# A minibinder against an SbtR-like C-terminal domain

The target was a transcriptional regulator SbtR-like C-terminal domain-containing protein from Actinomycetes.

Target sequence: MAQDTPRQRLEAFVHGMIALQRDDPALNDAILRRYPDAAALVGVCDHSTKLGQTLVRDAHADGSLSPDFTADDLFSLLWLAGIASRDPHAPTGWQRVIERALEAGWTPPK

Starting binder: SRVLRRLARLVALYFLRLLGRPVAAVDPKATPEVLQTPEEVDAASAYFLDVLEAAEGEPGGAAHIRALIDSVSRDPSPEVRREAAEVRREFDS

Structure prediction before any mutation:
């Protein structure tokens, strides 16, 4: 944890948030039922928002994450995962798509 | 209603604690005292109260409310589980 790289910490955060959204469908549905107001909870949950911003900033600073991949992109992916995980008709590949979008954010090894 | 206000608070506390799991996995200094300020609890409670009141007026809304009671009944806190049981009894009556 304290010795993890910025990339490892960001990956752990993303996977933990997705797992939370999948583990309690009733809670996830309640959050998203008032769809336009769900974004307002981000400001209420300030610590996780600030943590996500810090994780992106740290990954930018060590060069592991492309500057083109922003904190807004991170939270957009998490929001899409929340919607998909509550929908019983969601295409089965939605999590893979989210993981590929994050994978594209890492700088190529060279 | 009083029962939905009680449930909204339990859901808010449950939500904030679950949200704290991925935070704590990355930052072990993120304790419940840091993550569950009274302002955050109050704002989340108001949001979930709106959700619950809207659900109560819809077909199938009672099933959604019961599903949330089930969720908070799984809370690791014995006090929360006891309050959830009281809410369940009142909602079912």
């Amino acid at each position: 944890m304290a010795q993890d790289t910025p990339r490892q910490r960001l990956e752990a955060f993303v996977h933990g948030m997705i797992a939370l959204q999948r583990d309690d469908p009733a809670l996830n549905d309640a959050i998203l039922r008032r769809y336009p107001d769900a974004a307002a909870l981000v400001g209420v949950c300030d610590h996780s928002t600030k943590l996500g911003q810090t994780l992106v900033r740290d990954a930018h600073a060590d060069g592991s994450l492309s500057p083109d991949f922003t904190a807004d992109d991170l939270f957009s992916l998490l929001w899409l995962a929340g919607i998909a995980s509550r929908d019983p008709h969601a295409p089965t590949g939605w999590q893979r798509v989210i993981e590929r979008a994050l994978e594209a954010g890492w700088t190529p090894p060279k | 209603s009083r029962v939905l206000r009680r449930l909204a608070r339990l859901v808010a506390l449950y939500f904030l604690r679950l949200l704290g799991r991925p935070v704590a996995a990355v930052d072990p200094k993120a304790t419940p005292e840091v993550l569950q300020t009274p302002e955050e609890v109050d704002a989340a409670s108001a949001y979930f109260l709106d959700v619950l009141e809207a659900a109560e007026g819809e077909p199938g809304g009672a099933a959604h409310i019961r599903a949330l009671i089930d969720s908070v009944s799984r809370d690791p806190s014995p006090e929360v589980r006891r309050e959830a049981a009281e809410v369940r009894r009142e909602f079912d009556s």

Binding was never measured; every structure and outcome here came from computational prediction.

## The faces of binder helices 1 and 2

In trial 1, after the binder mutations L18Y, L19S and V51L, predicted affinity was far lower than for the starting design, which remained the reference. Originally, L18 had touched target L20, L19 had met target M17 and S48, and V51 had rested against target A30 and R34. The variant could not be placed reliably, so its contacts offered no explanation.

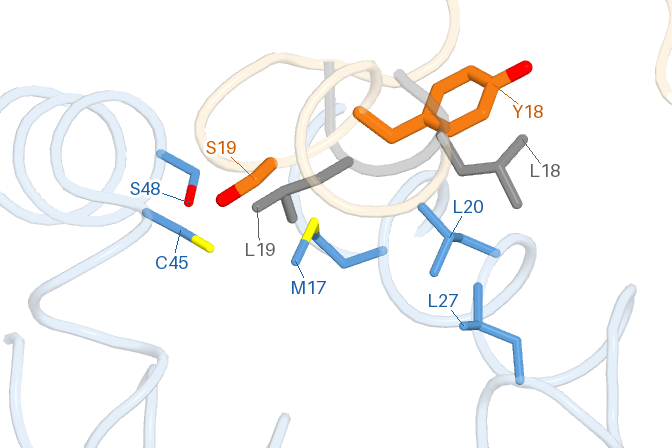
L19S and L18Y laid onto the earlier pose near target M17, L20 and S48, with old side chains gray, new ones orange and target residues blue. Each close-up shows one of several predicted models, with close polar atoms joined by dashes; the text counts only contacts that most of the models share.

In trial 2, the A44L/H64F variant looked like a better binder in the model and became the reference. On helix 2, L44 nestled against target L41 and V44, which alanine had only grazed. On helix 3, F64 gave up histidine's hydrogen bond to target R33 but lay across target D29, A30 and R33. Added nonpolar burial at either site may have helped.

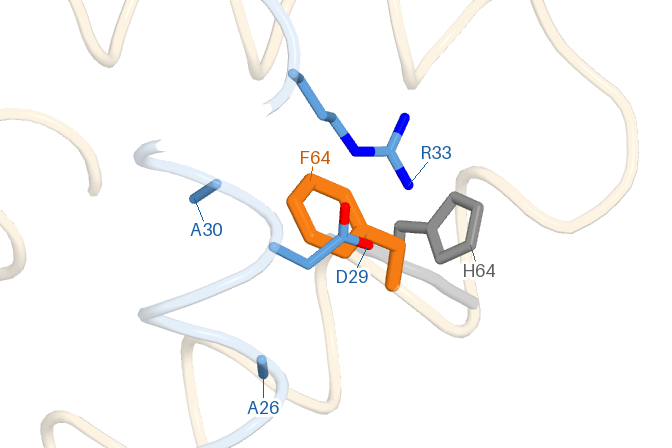
H64F beside target D29, A30 and R33.

## The end of helix 1 and the periphery

In trial 3, the L18Y/V26F/V34Q/L44V form was predicted to perform worse than the reference and was dropped. Binder F26 reached target T54 but lost target F13 and L55, suggesting that the ring fitted poorly where valine had sat. The shorter side chain at binder 44 lost target V44. Y18 still touched target L20, while Q34 made no lasting contact.

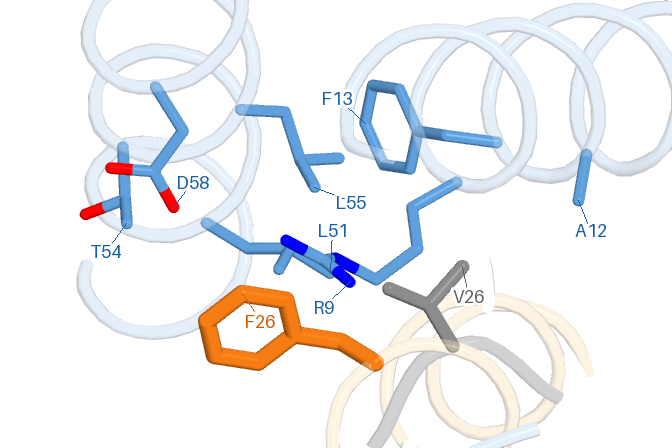
V26F among target R9, F13, L51, T54 and L55.

Trial 4 combined V3T, P22V and E33D, together predicted to be affinity-enhancing, and became the reference. Binder V22 kept proline's contacts with target G16 and M17 and added target F13, while binder L19 gained target L20. Binder positions 3 and 33 had no steady contact before or after, making valine's fit on this nonpolar patch the likeliest explanation, although it was not tested alone.

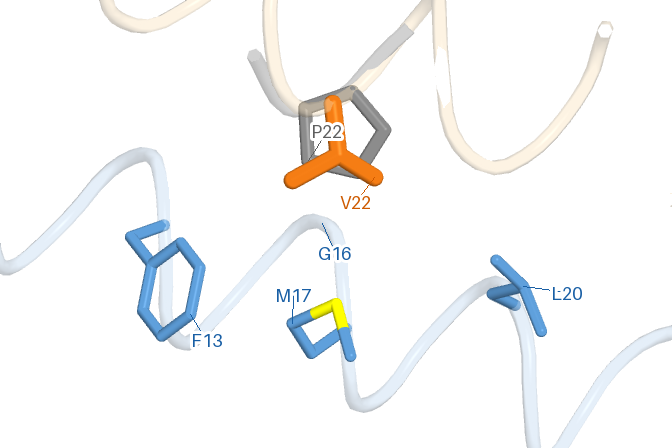
P22V beside target F13, G16 and M17.

In trial 5, A43Q and P76E left the modelled binder about as sticky toward the target as the reference, and were not kept. Neither original residue had held a steady contact. Binder Q43 merely brushed target V44 and E76 engaged nothing, consistent with peripheral positions.

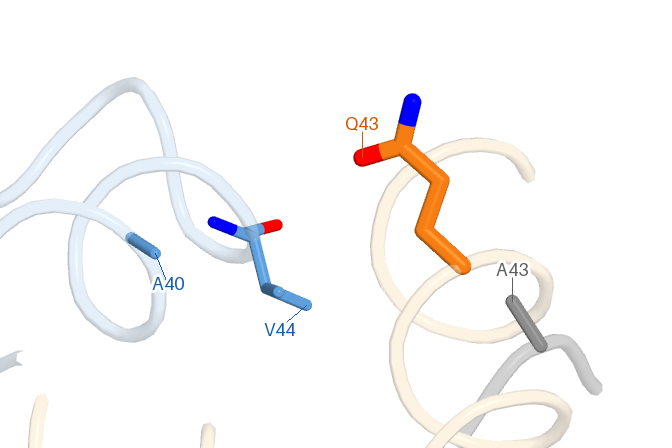
A43Q near target A40 and V44.

## Binder position 48 and outlying sites

In trial 6, the predicted effect of L16E, L18Q, E40L and F48Y was detrimental, and the reference stood. Binder F48 had contacted target A30 and I31; tyrosine kept only A30, and binder Y47 also lost target I31. A hydroxyl may have suited this nonpolar spot poorly. Binder Q18 still met target L20, whereas E16 and L40 only skimmed the surface around target V44.

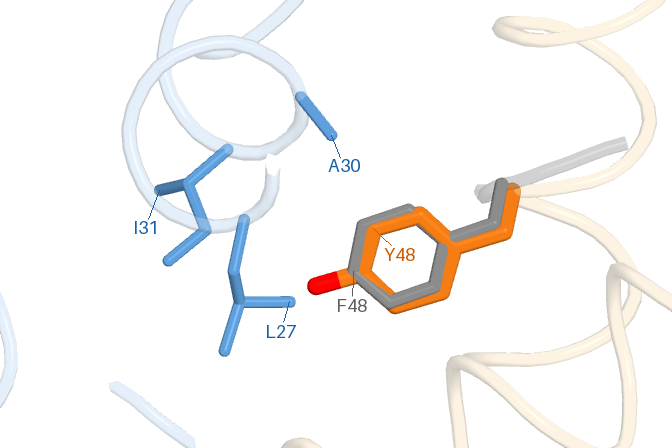
F48Y near target L27, A30 and I31.

In trial 7, after F48W and S71I, computed affinity was far below the reference, and both were discarded. Binder W48 traded target A30 for L27. Binder I71 also touched target L27, but could not replace serine's hydrogen bond to target D24. Binder E58 and F64 both lost target R33, suggesting that the added bulk disturbed the neighbouring interface.

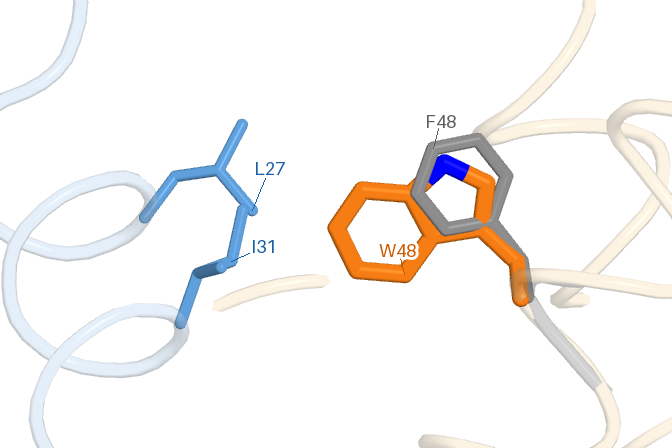
F48W beside target L27 and I31, with the old binder laid onto the new pose.

In trial 8, the A30E/R82E variant looked neither better nor worse than the reference in the prediction, and was set aside. These binder positions, in a loop and helix 4, had no steady target contact in either form, which probably explained why the added negative charge mattered little.

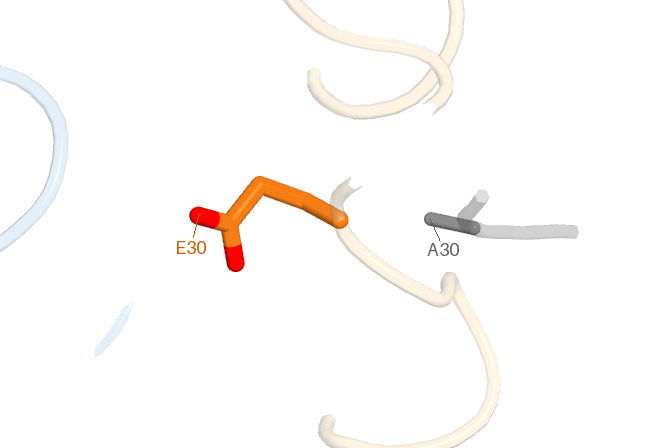
A30E, with the old binder laid onto the new pose and no target residue close enough to draw.

## Around target D24, V44 and F13

In trial 9, the Y14K/V23T/E40I/L44M form was predicted to outperform the reference and replaced it. Binder K14 turned tyrosine's hydrogen bond with target D24 into a salt bridge and still touched target L27, although binder R74 lost its own bridge to D24. Binder T23 kept target L51 and added a hydrogen bond to target H47. Flexible M44 extended leucine's coverage to target A40, while binder I40 loosened contact with target V44. The gain could not be assigned to one mutation.

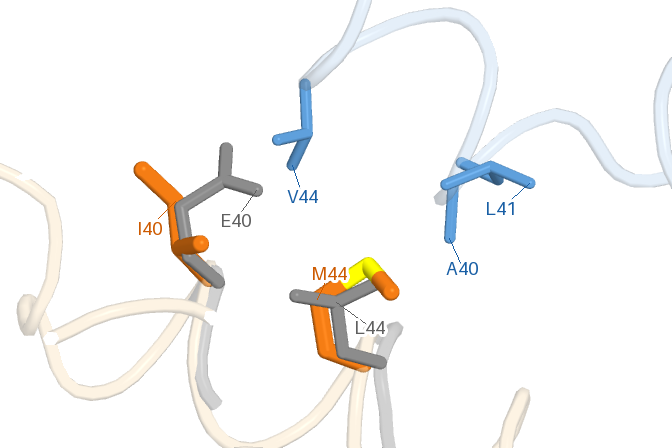
L44M and E40I beside target A40, L41 and V44.

Trial 10 paired A25M with V26A, a combination predicted to be affinity-enhancing, and became the reference. Binder M25, whose predecessor had only grazed target Q3, lay against target A12 and formed a backbone-to-backbone hydrogen bond with Q3. Binder A24 bonded similarly to target A2. Binder A26 touched target F13 and L55, giving up valine's contacts with target R9, A12 and L51, and binder T23 lost its hydrogen bond. The smaller residue may have let the helix end settle against the target's N-terminus.

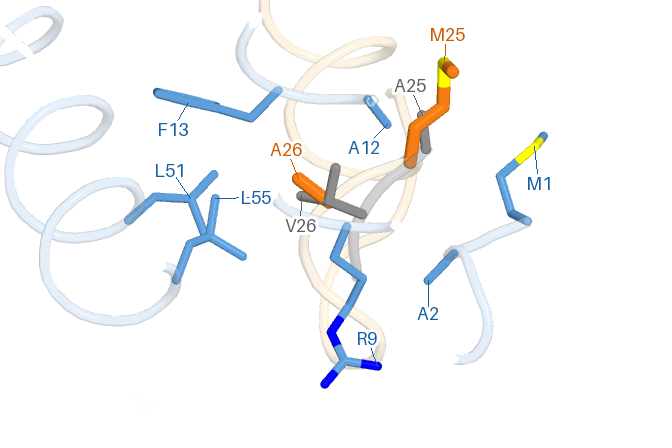
V26A and A25M near target A2, R9, A12, F13 and L55.

In trial 11, A26V, L35F, M44A and D50G made the modelled binder less sticky than the reference and were rejected. Binder V26 regained its earlier contacts, but the backbone bond between binder A24 and target A2 disappeared. Binder A44 barely reached target L41, surrendering methionine's coverage. Binder F35 added target V44 to its contact with target H47, and binder position 50 stayed marginal. Either reversion could have contributed.

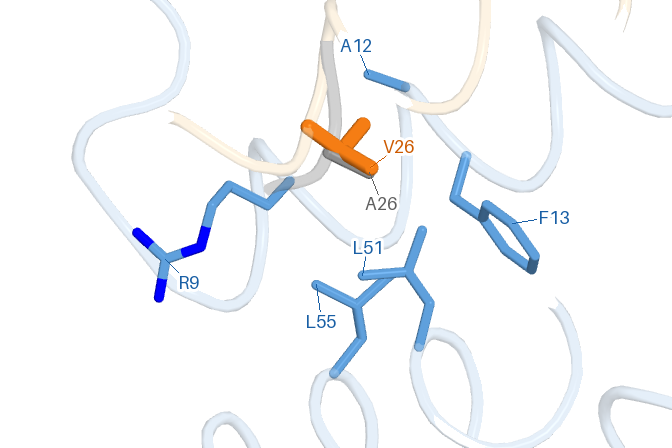
A26V among target R9, A12, F13, L51 and L55.

## Along target D23 to L41

In trial 12, the computed effect of Y47S and F48L was detrimental, so the reference was retained. Binder Y47 had hydrogen-bonded to the backbone of target I31 and R34 while contacting both residues and target A38 and L41. Serine kept only a hydrogen bond and contact with R34. Binder L48 preserved phenylalanine's partners, so the missing tyrosine seemed the likelier cause.

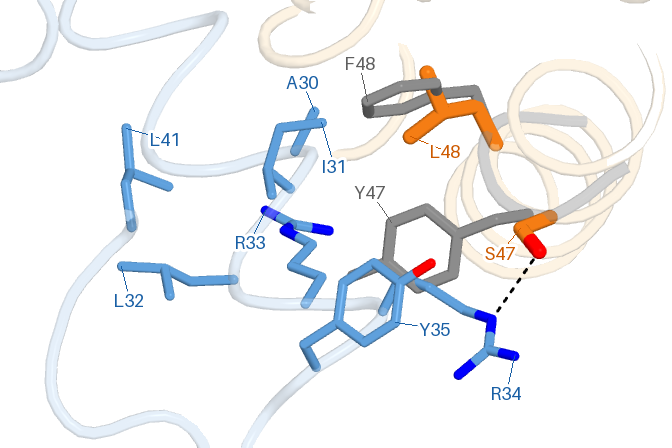
Y47S and F48L near target A30, I31, R34 and L41.

In trial 13, after V11G, A26I, Y47I and S71K, predicted affinity fell far below the reference, which stayed. Binder I47 made nonpolar contacts but lost tyrosine's hydrogen bonds. Binder K71 bonded to the backbone of target D23 instead of to D24, and binder K14 likewise switched its salt bridge to D23. Binder I26 touched more of the target than alanine had, while G11 lost a faint contact. The whole pose shifted, obscuring individual effects.

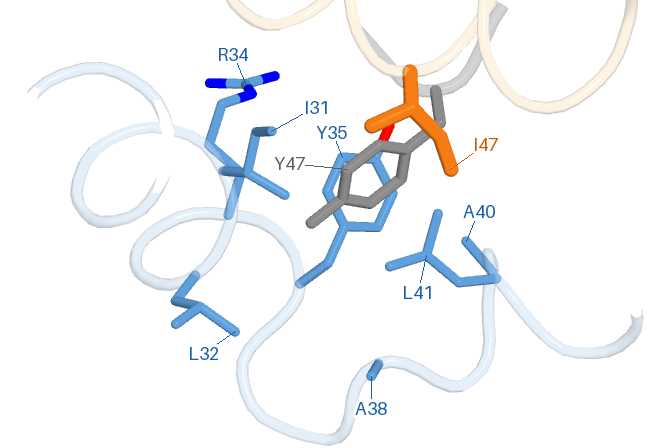
Y47I among target I31, Y35, A40 and L41.

In trial 14, the L16I/L68D/S71Q variant looked far worse than the reference in the model and was abandoned. Binder L68 had covered target A26 and A30. Aspartate bonded to the backbone of target A26 but brought negative charge close to target D24, probably causing repulsion. Binder Q71 exchanged serine's bond with D24 for one to the target D23 backbone, and binder I16 lost a slight contact with target V44.

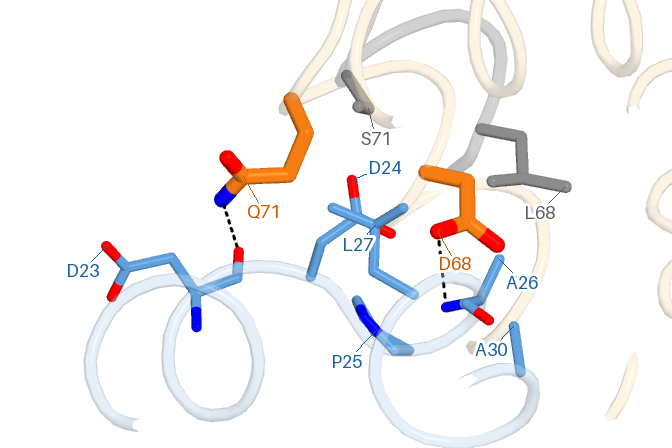
L68D and S71Q near target D23, D24, A26 and A30.

In trial 15, the V22L/Y47R form was predicted to perform far worse than the reference and was not kept. Binder R47 lost tyrosine's backbone bonds and placed positive charge beside target R34. Binder L22 lost target F13, and binder L19 came away from target M17 and L20. Both regions may have contributed.

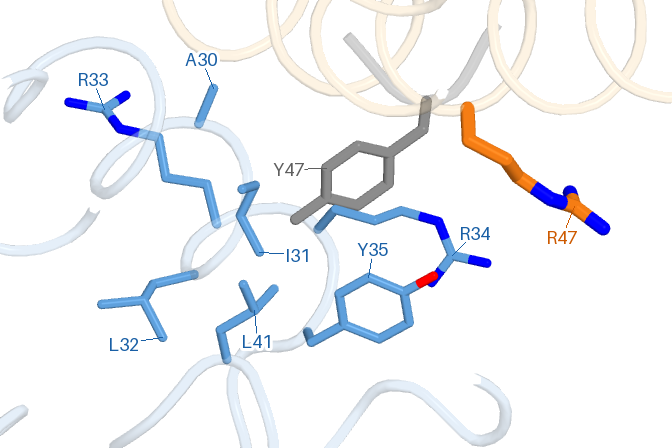
Y47R near target I31, R33, R34 and L41.

Trial 16 combined F15Y and L18V, together predicted to be affinity-reducing, leaving the reference in place. Binder Y15 kept target I31 and V44 but exchanged target L41 for L20 and L27. Binder V18 still touched target L20. Burying a hydroxyl or putting a beta-branched residue in the helix could have been costly, but the contacts did not settle the cause.

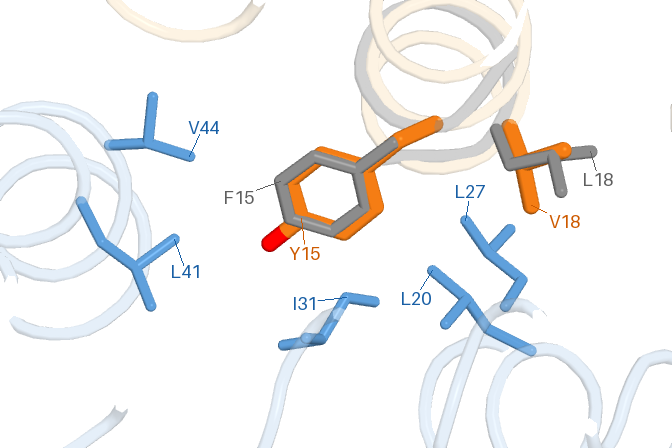
F15Y and L18V among target L20, L27, I31, L41 and V44.

In trial 17, K14R and Y47R rendered the binder less sticky than the reference in the model, and were dropped. Binder R14 kept the salt bridge to target D24 but lost target L27. This time binder R47 bonded to the backbone of target I31 and R33, yet retained only target L41 among tyrosine's packing partners. Hydrogen bonding apparently could not substitute for the ring.

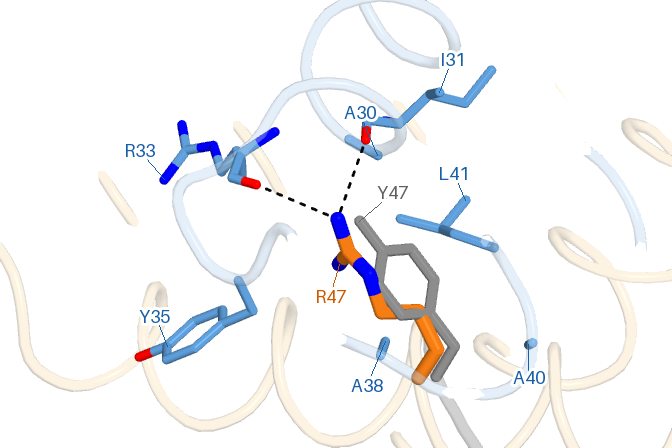
Y47R near target I31, R33, A38 and L41.

In trial 18, the predicted effect of Y47I and D50W was strongly detrimental, and the reference held. Binder I47 touched only target R34, without tyrosine's hydrogen bonds. Binder W50 leaned on that same arginine, which aspartate had barely reached, but apparently could not compensate.

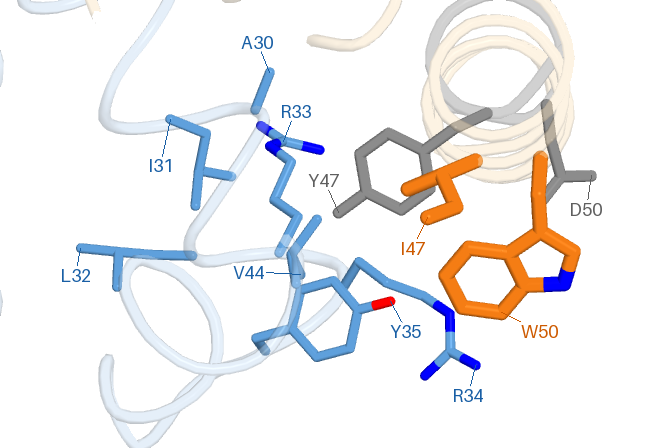
Y47I and D50W near target I31, R33 and R34.

## What the target wants

The best design came from trial 10 and was predicted to bind far better than the start. It carried V3T, Y14K, P22V, V23T, A25M, V26A, E33D, E40I, A44M and H64F.

Final binder: SRTLRRLARLVALKFLRLLGRVTAMADPKATPDVLQTPEIVDAMSAYFLDVLEAAEGEPGGAAFIRALIDSVSRDPSPEVRREAAEVRREFDS

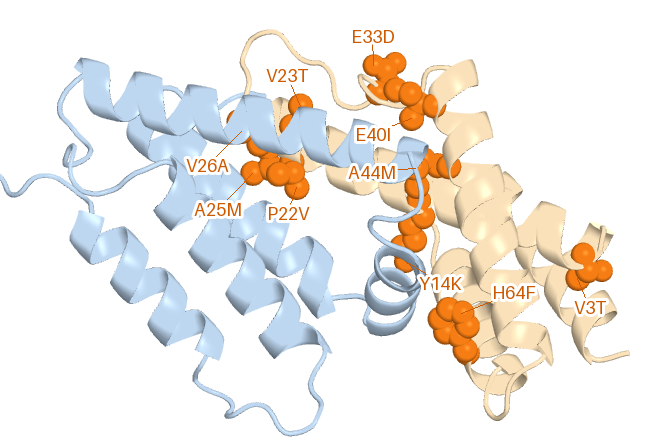
The final complex, with the target pale blue, the binder pale orange and side chains that differ from the start as orange spheres.

The predictions favored a largely nonpolar interface with a few well-placed polar groups, although mutations always came in combination, so individual preferences remained inferences. On binder helix 1, they favored F15 against target I31, L41 and V44, leucines at 18 and 19 around target L20, and V22 beside target F13. M25 with a small residue at 26 suited the target's N-terminal region.

On helices 2 and 3, they favored a long nonpolar side chain at binder 44, and F48, F64 and L68 around target A30. Binder Y47 combined ring packing with hydrogen bonds to the target backbone, and every variant replacing it fared worse. Target D24 was best served by binder K14 and a small hydrogen-bonding S71, while binder E58 paired with target R33.

The predictions argued against bulk at binder 26 or 71, shortening binder 44, replacing the phenylalanines at binder 15 and 48, and placing like charges beside target D24 or R34.